# Shaping a nanobody against TusB

The target is TusB, a sulfurtransferase complex subunit from a Xanthomonadales bacterium. Its binding site combines strand residues with neighbouring loops and helices.

Target sequence: MDSNLHLVLGSADSFDACRQFVRQGDAVLLADAGVMALAGDLTGFSSEVPLLALHADVAARGLLQRAQTLPVQLVDDAQWAELVTAHTHTLSWK

Starting nanobody: QVQLVESGGGVVQPGRSLRLSCAASGSNFRRLNMGWYRQAPGKQRELVASITWTGVFKNYADSVKGRFTISRDNSKNTMYLQMNSLKPEDTAVYYCYANNKLNQFDDPDDVEEYWGQGTQVTVSS

This is the structural model for those sequences.
Amino acid sequence: MDSNLHLVLGSADSFDACRQFVRQGDAVLLADAGVMALAGDLTGFSSEVPLLALHADVAARGLLQRAQTLPVQLVDDAQWAELVTAHTHTLSWK
Amino acid sequence: QVQLVESGGGVVQPGRSLRLSCAASGSNFRRLNMGWYRQAPGKQRELVASITWTGVFKNYADSVKGRFTISRDNSKNTMYLQMNSLKPEDTAVYYCYANNKLNQFDDPDDVEEYWGQGTQVTVSS
């Protein structure tokens, strides 16, 4: 089955757009300015779609404490590469 | 209060398959990393397979790659180990393992670990 890795780079608005298209088997990775979605409202995001974020980008924006209260897995660059290889397609949201 | 209940162990002939299950009771299953360890007589306990709480990252011991598959079903609060092409050297007590580590950057002192009682898998030639 095709599966998408949704790479959210642009902002919390990019995450809001992305969340309308995620399906079972997909994953969402927040990076760069996209980690600002963690400061926003995650209500209603599927519990069946993994939500991940690059640790370095979360740390750089002072969001580590907030991330600890949210259902998000923090990952490094090696885990990002692994995510890409685990999905059929990578879709970017800016 | 996480409790792990294992099932699916038994005695099988080489080349056959078994499916181990580990049901977790408690409200935290979706936040649990899970895995299987095994210990054969005279050997140290070793990791067989693991899966993160998101289900995204899986790891396997070299000796089982291509033969064993770990998976999880959050709707049933259950982790599985599908063991195909079983060999006599797979004979061991298999232990369900879980922890509440959210990511690799957590303080290890804040991580809680849970173990099942173990289930015997015997592959007799």

All structures and outcomes here are computed, not measured, with each effect taken from a comparison of predicted interfaces. Numbering runs sequentially along each chain, without an antibody scheme.

Initially, the binder's CDR1 reaches the target's E48, its CDR2 lies along a patch including the target's L52, Q73 and L83, and its CDR3 meets the target's L74 and D76. Every mutation is in the binder, and each trial is compared with the running best, at first the starting nanobody.

## Aromatic contacts and their neighbours

Trial 1. Is predicted binding tighter or looser after F to A at position 57, L to T at 102 and Q to R at 104?

Result: Much looser, and the model cannot place the binder reliably. In CDR2, F57 rests against the target's L52, Q73, V75, Q79, E82 and L83. Alanine probably leaves this patch uncovered, though losing Q104's hydrogen bonds to the target's D76 and Q79 may also matter.

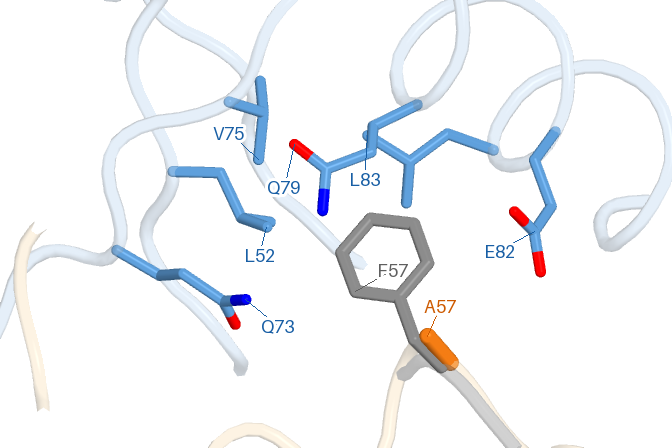
F to A at position 57, overlaid on the earlier pose near target L52, V75 and L83, with the old side chain gray, the new one orange and target residues blue. In every panel, a dashed line is a polar contact in that particular model; only those that persist from model to model count as bonds in the text.

Trial 2. Is the predicted effect of W to M at position 53, T to L at 54, L to T at 102 and F to W at 105 enhancing, neutral or detrimental?

Result: Strongly detrimental, with an uncertain pose. The binder's W53 covers the target's P71, V72 and Q73, while T54 hydrogen-bonds to that glutamine. Methionine lacks the broad ring and leucine the hydroxyl, but the four effects cannot be separated.

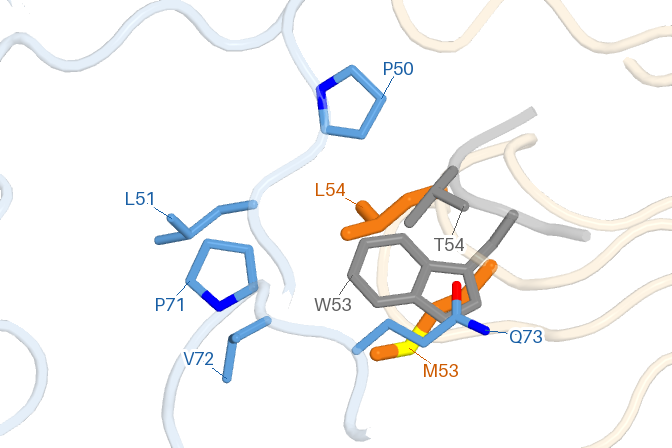
W to M at position 53 and T to L at 54, beside target P71, V72 and Q73.

Trial 3. Do R to K at position 30, R to Y at 31 and F to M at 105 leave predicted affinity intact?

Result: No, it drops, and no dependable pose emerges. The binder's F105, in CDR3, sits against the target's H55, L74, V75 and D76, where flexible methionine may fit less well than a flat ring. Both CDR1 mutations are possible contributors too.

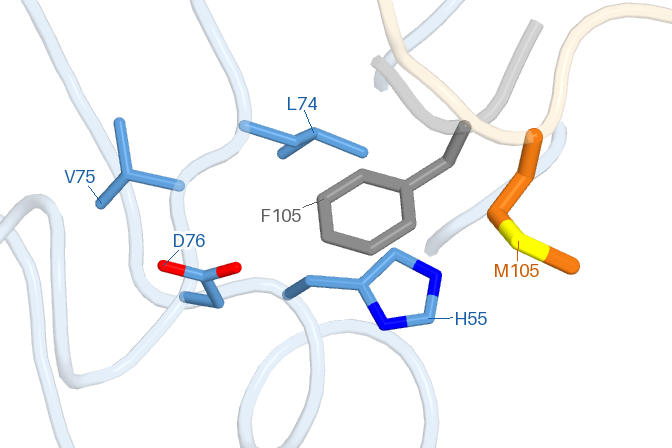
F to M at position 105, beside target H55, L74, V75 and D76.

Trial 4. What is the expected effect on binding of R to G at position 31 and F to E at 105?

Result: It is expected to diminish sharply, with the binder's placement unresolved. The binder's R31 only grazes the target's L70 and P71. Glutamate at 105 is the likelier culprit, removing a ring and bringing negative charge near the target's D76.

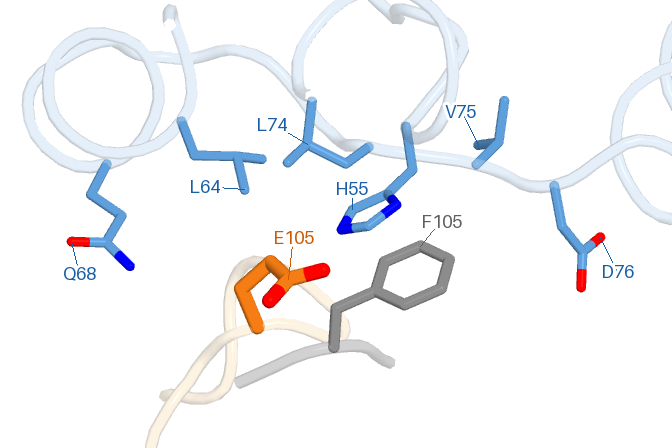
F to E at position 105, overlaid on the earlier pose near target H55, L74 and D76.

Trial 5. Is modelled binding tighter or looser after R to E at position 30, T to A at 54 and F to I at 105?

Result: Far looser, without a trustworthy pose. The binder's R30 forms a salt bridge with the target's E48, which glutamate would be expected to repel. The hydroxyl at 54 and the ring at 105 disappear at the same time.

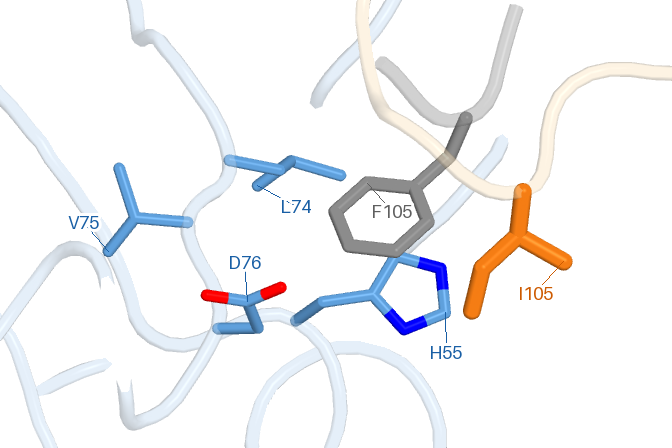
F to I at position 105, beside target H55, L74, V75 and D76.

Trial 6. How would you classify the predicted effect of W to T at position 53, T to Q at 54, F to Y at 57 and Q to H at 104?

Result: Strongly detrimental, and the pose is in doubt. Threonine offers much less surface than tryptophan to the target's P71 and V72. Tyrosine keeps the ring at 57 but adds a hydroxyl near hydrophobic residues; its own effect is unknown.

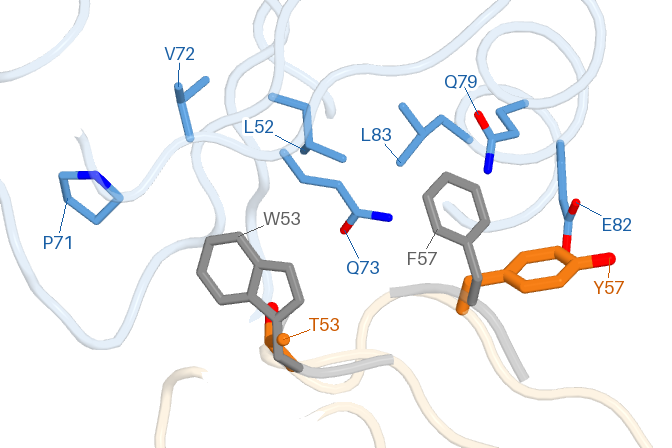
F to Y at position 57 and W to T at 53, overlaid on the earlier pose near target L52, P71 and L83.

Trial 7. Does predicted affinity survive R to L at position 30, T to L at 54, F to I at 57 and Q to H at 104?

Result: No, it falls steeply, with no settled pose. Leucines cannot reproduce the polar bonds to the target's E48 and Q73, and isoleucine may cover less of its L52 and L83 patch than phenylalanine does.

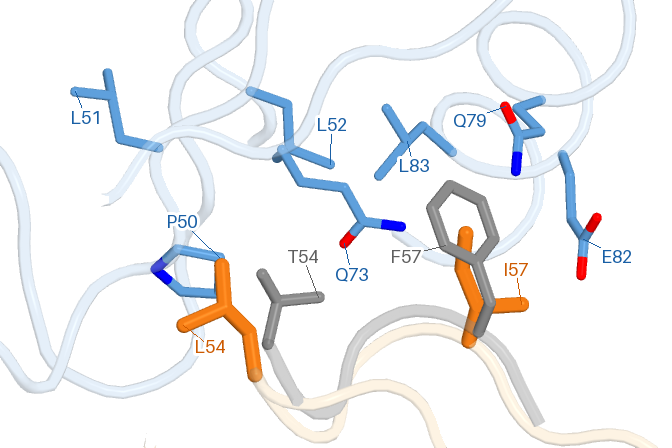
F to I at position 57 and T to L at 54, overlaid on the earlier pose near target L52, Q73 and L83.

## CDR3 and the surrounding loops

Trial 8. What are R to K at position 30 and L to R at 102 expected to do to binding?

Result: They are expected to enhance it, and both enter the running best. The binder's L102 only brushes the target's Q68 and Q73, whereas arginine, a long hydrogen-bond donor, reaches the backbone of the target's L70. That bond plausibly explains the gain, since K30 loses the salt bridge and makes no lasting contact.

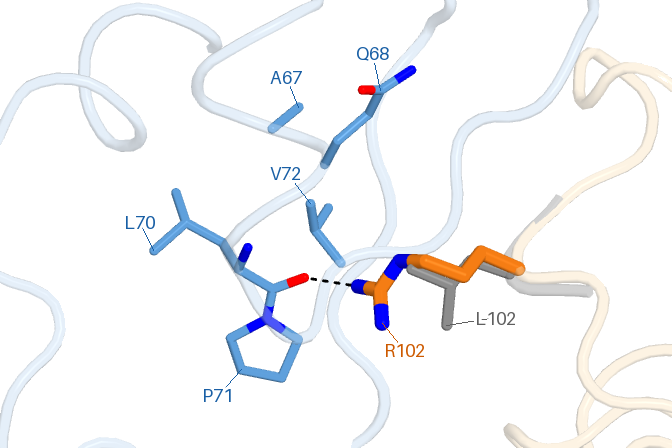
L to R at position 102, beside target Q68, L70 and P71.

Trial 9. Is predicted binding tighter or looser after V to L at position 56, F to D at 57 and R to K at 102?

Result: Much looser, with an unreliable pose. Aspartate puts a charge where the ring meets the target's L52 and L83, close to its acidic E82. Leucine at 56 may also crowd the target's P50, and lysine may miss arginine's backbone bond.

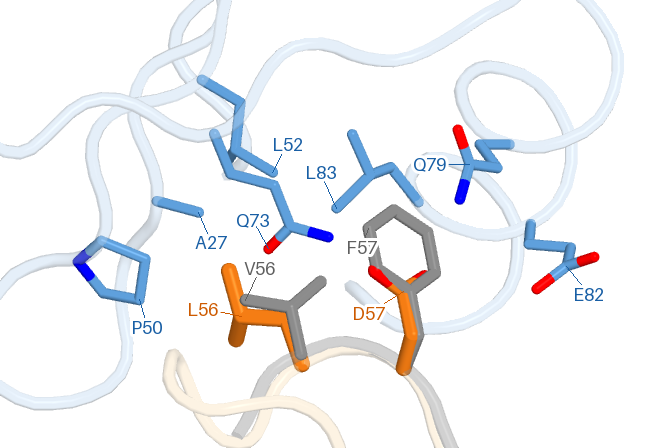
F to D at position 57 and V to L at 56, overlaid on the earlier pose near target P50, L52, E82 and L83.

Trial 10. Are T to E at position 52, R to Y at 102, Q to P at 104 and V to A at 111 predicted to be enhancing, neutral or detrimental?

Result: Strongly detrimental, and the model finds no convincing placement. Proline cannot make Q104's bonds to the target's D76 and Q79 and may bend CDR3, while tyrosine replaces the donor to the target's L70. The binder's T52 and V111 have little or no contact to lose.

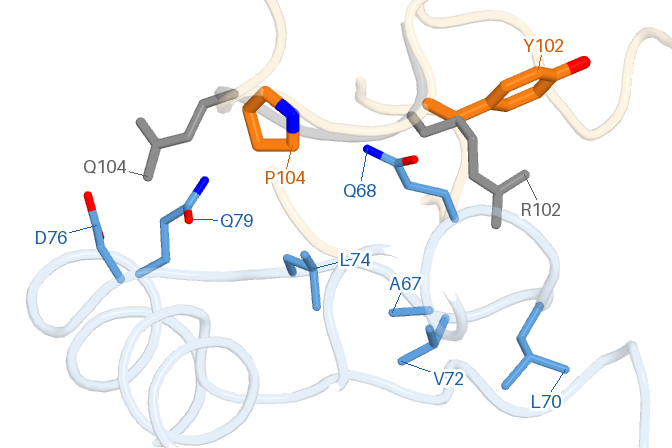
R to Y at position 102 and Q to P at 104, beside target L70, D76 and Q79.

Trial 11. Is modelled affinity intact after F to G at position 57, R to K at 102, N to R at 103 and F to S at 105?

Result: No, it drops greatly, leaving the pose uncertain. Glycine and serine remove the rings from either side of the target's V75, probably sacrificing much buried surface. The mutations at 102 and 103 may add to the loss.

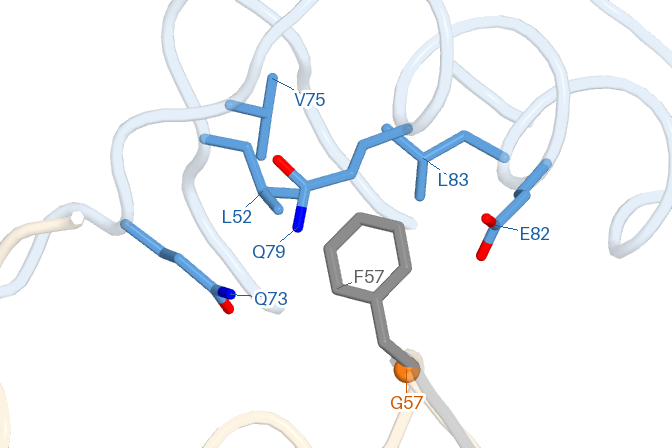
F to G at position 57, overlaid on the earlier pose near target L52, V75 and L83.

Trial 12. What effect on binding is expected from F to L at position 57 and N to K at 103?

Result: A large decrease is expected, with no dependable pose. Leucine stays hydrophobic but may not span the patch that F57 covers. Alternatively, long, charged lysine may fit poorly where the binder's N103 touches the target's L74.

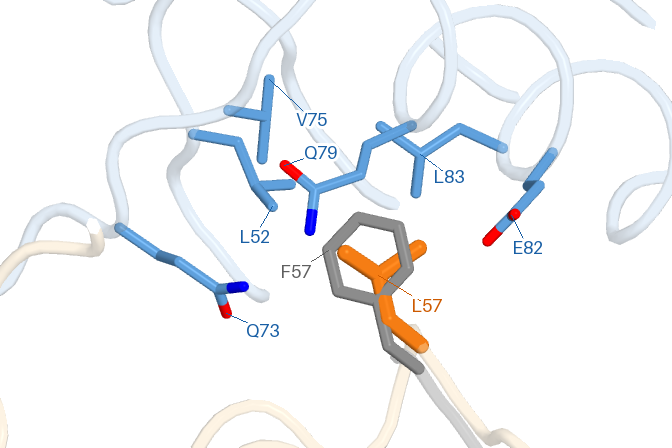
F to L at position 57, beside target L52, V75, Q79 and L83.

Trial 13. Is computed binding tighter or looser after R to M at position 31, T to P at 54, N to L at 103 and F to L at 105?

Result: Far looser, with placement unresolved. Proline could distort CDR2 beside the target's Q73, and both CDR3 contacts with its L74 are altered. Hydrophobic side chains alone seem insufficient there, though no mutation is isolated.

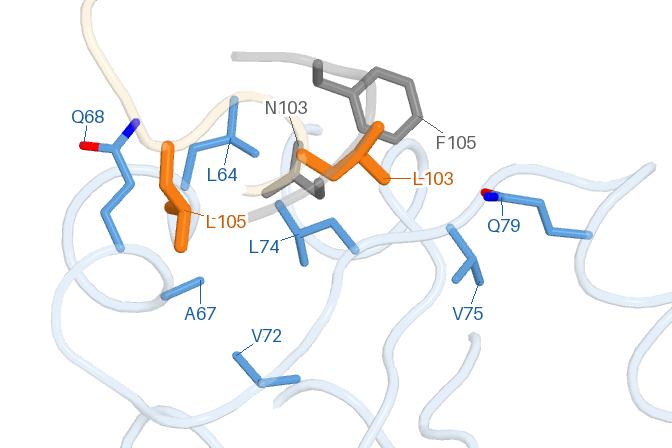
F to L at position 105 and N to L at 103, overlaid on the earlier pose near target L74 and V75.

## Around the target's Q73 and L74

Trial 14. Is the predicted effect of K to R at position 30, T to S at 52 and F to Y at 105 enhancing, neutral or detrimental?

Result: Enhancing, and all three join the running best. R30 restores the salt bridge to the target's E48, a plausible source of the gain. S52, like threonine, only skims the target's Q73. Y105 keeps a ring against the target's H55 and L74 but no longer presses on V75 or D76.

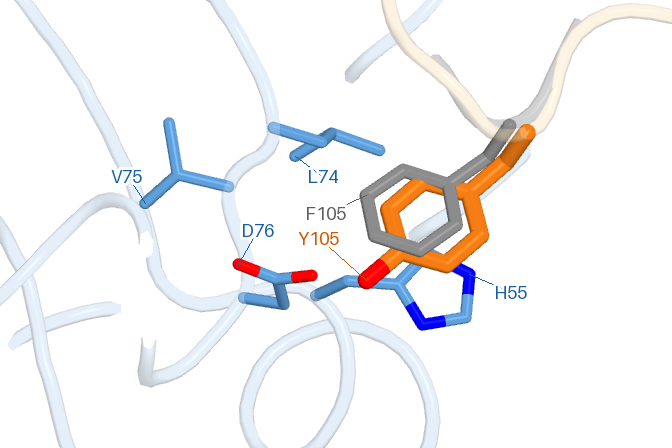
F to Y at position 105, beside target H55, L74, V75 and D76.

Trial 15. Do T to I at position 54 and Q to K at 104 leave predicted affinity intact?

Result: No, it drops. I54 adds contact with the target's P50 and L52 but loses the hydrogen bond to Q73. K104 trades hydrogen bonds to the target's D76 and Q79 for a salt bridge with D76. The new contacts apparently do not repay the lost ones.

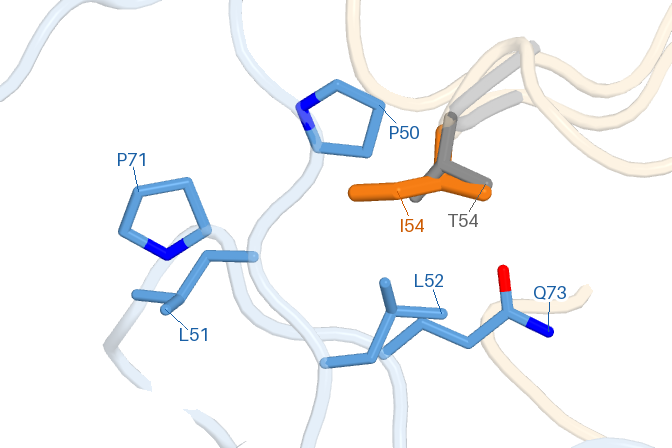
T to I at position 54, beside target P50, L52 and Q73.

Trial 16. What is the expected effect on binding of N to S at position 33, S to D at 52, P to D at 108 and E to D at 113?

Result: Binding is expected to improve, and all four are carried forward. The binder's D52 now hydrogen-bonds to the target's Q73, as do N103 and the backbone of R102, whose side chain switches to the target's Q68 backbone. Meanwhile, T54 loses its hydrogen bond, F57 its contact with Q73, and N103 its contact with L74.

This reorganized network may explain the gain, with aspartate a good acceptor for the glutamine's amide. The other three mutations make no stable target contact but could reshape the loops.

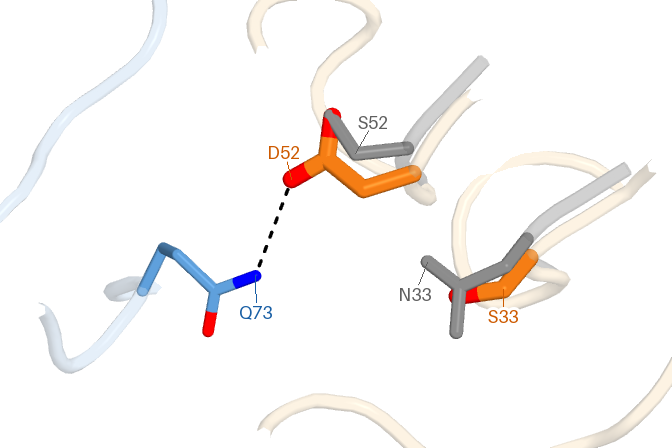
S to D at position 52 and N to S at 33, with target Q73.

Trial 17. Is predicted binding tighter or looser after D to H at position 52, T to L at 54 and R to W at 102?

Result: Much looser, without a reliable pose. All three original residues touch the target's Q73. Bulkier replacements may crowd that network, and tryptophan is unlikely to reproduce arginine's bond to the target's Q68 backbone.

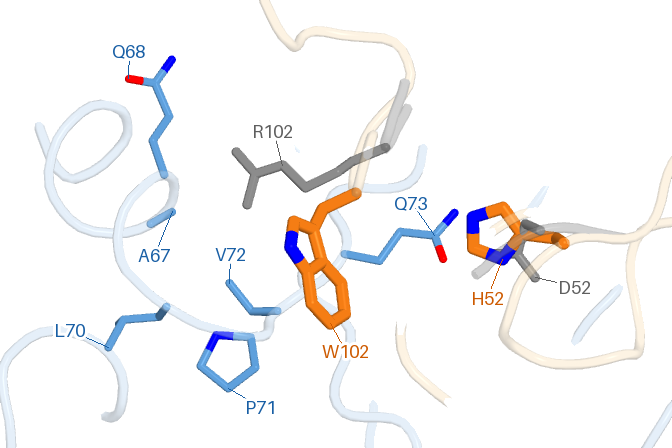
R to W at position 102 and D to H at 52, beside target Q68, L70 and Q73.

Trial 18. How would you classify the predicted effect of R to A at position 102 and Y to F at 105?

Result: Detrimental. A102 keeps the backbone bond to the target's Q73 but cannot reach Q68, and the binder's R30 loses its salt bridge. These losses seem to outweigh F105's renewed contact with the target's V75 and D76, and added hydrogen bonds from the binder's R31 and Q104 to the target's L70 backbone and Q79, respectively.

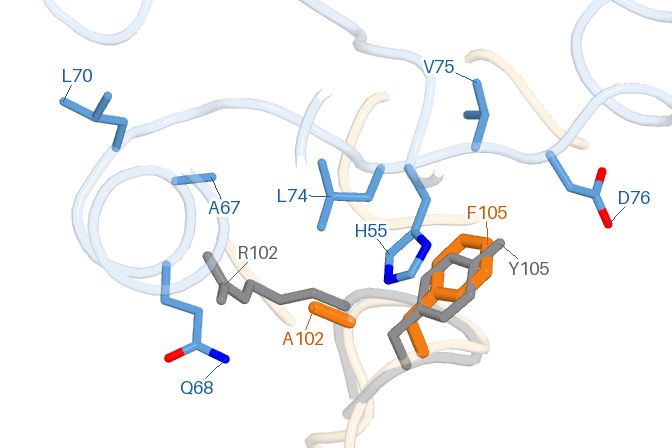
Y to F at position 105 and R to A at 102, beside target H55, Q68, L74 and D76.

## What TusB wants from a binder

The overall best comes from trial 16, with a confidently modelled interface and far better predicted binding than the start. It carries S33, D52, R102, Y105, D108 and D113, with arginine restored at 30.

Final nanobody: QVQLVESGGGVVQPGRSLRLSCAASGSNFRRLSMGWYRQAPGKQRELVASIDWTGVFKNYADSVKGRFTISRDNSKNTMYLQMNSLKPEDTAVYYCYANNKRNQYDDDDDVEDYWGQGTQVTVSS

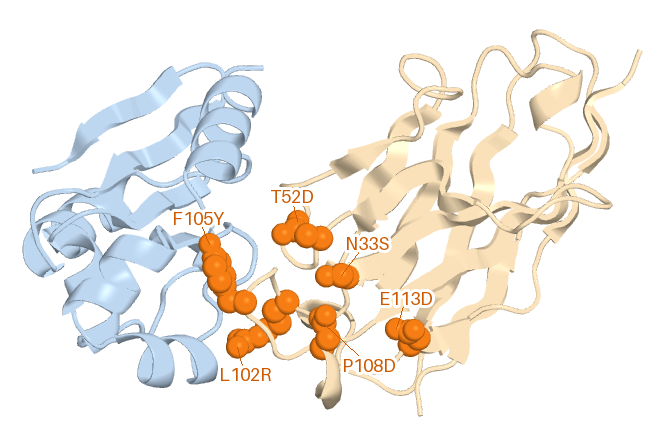
The final complex, with the target pale blue, the binder pale orange and side chains that differ from the start as orange spheres.

The predictions favor three aromatic contacts from the binder: W53 over the target's P71 to Q73, F57 across its L52, V75 and L83 patch, and tyrosine or phenylalanine at 105 against its H55 and L74. The binder's V56 adds hydrophobic contact with the target's P50 and L83.

Around these, they favor well-placed polar groups. The binder's D52, N103 and backbone at 102 bond to the target's Q73, with compact T54 alongside. Arginine at 102 reaches the target's backbone, Q104 bonds to its D76, and R30 pairs with its E48, although one gain comes without that bridge.

Since every trial combines mutations, these preferences remain inferences. The predictions argue against removing the rings, placing acids at binder positions 30, 57 or 105, crowding the target's Q73, or introducing proline at binder positions 54 or 104.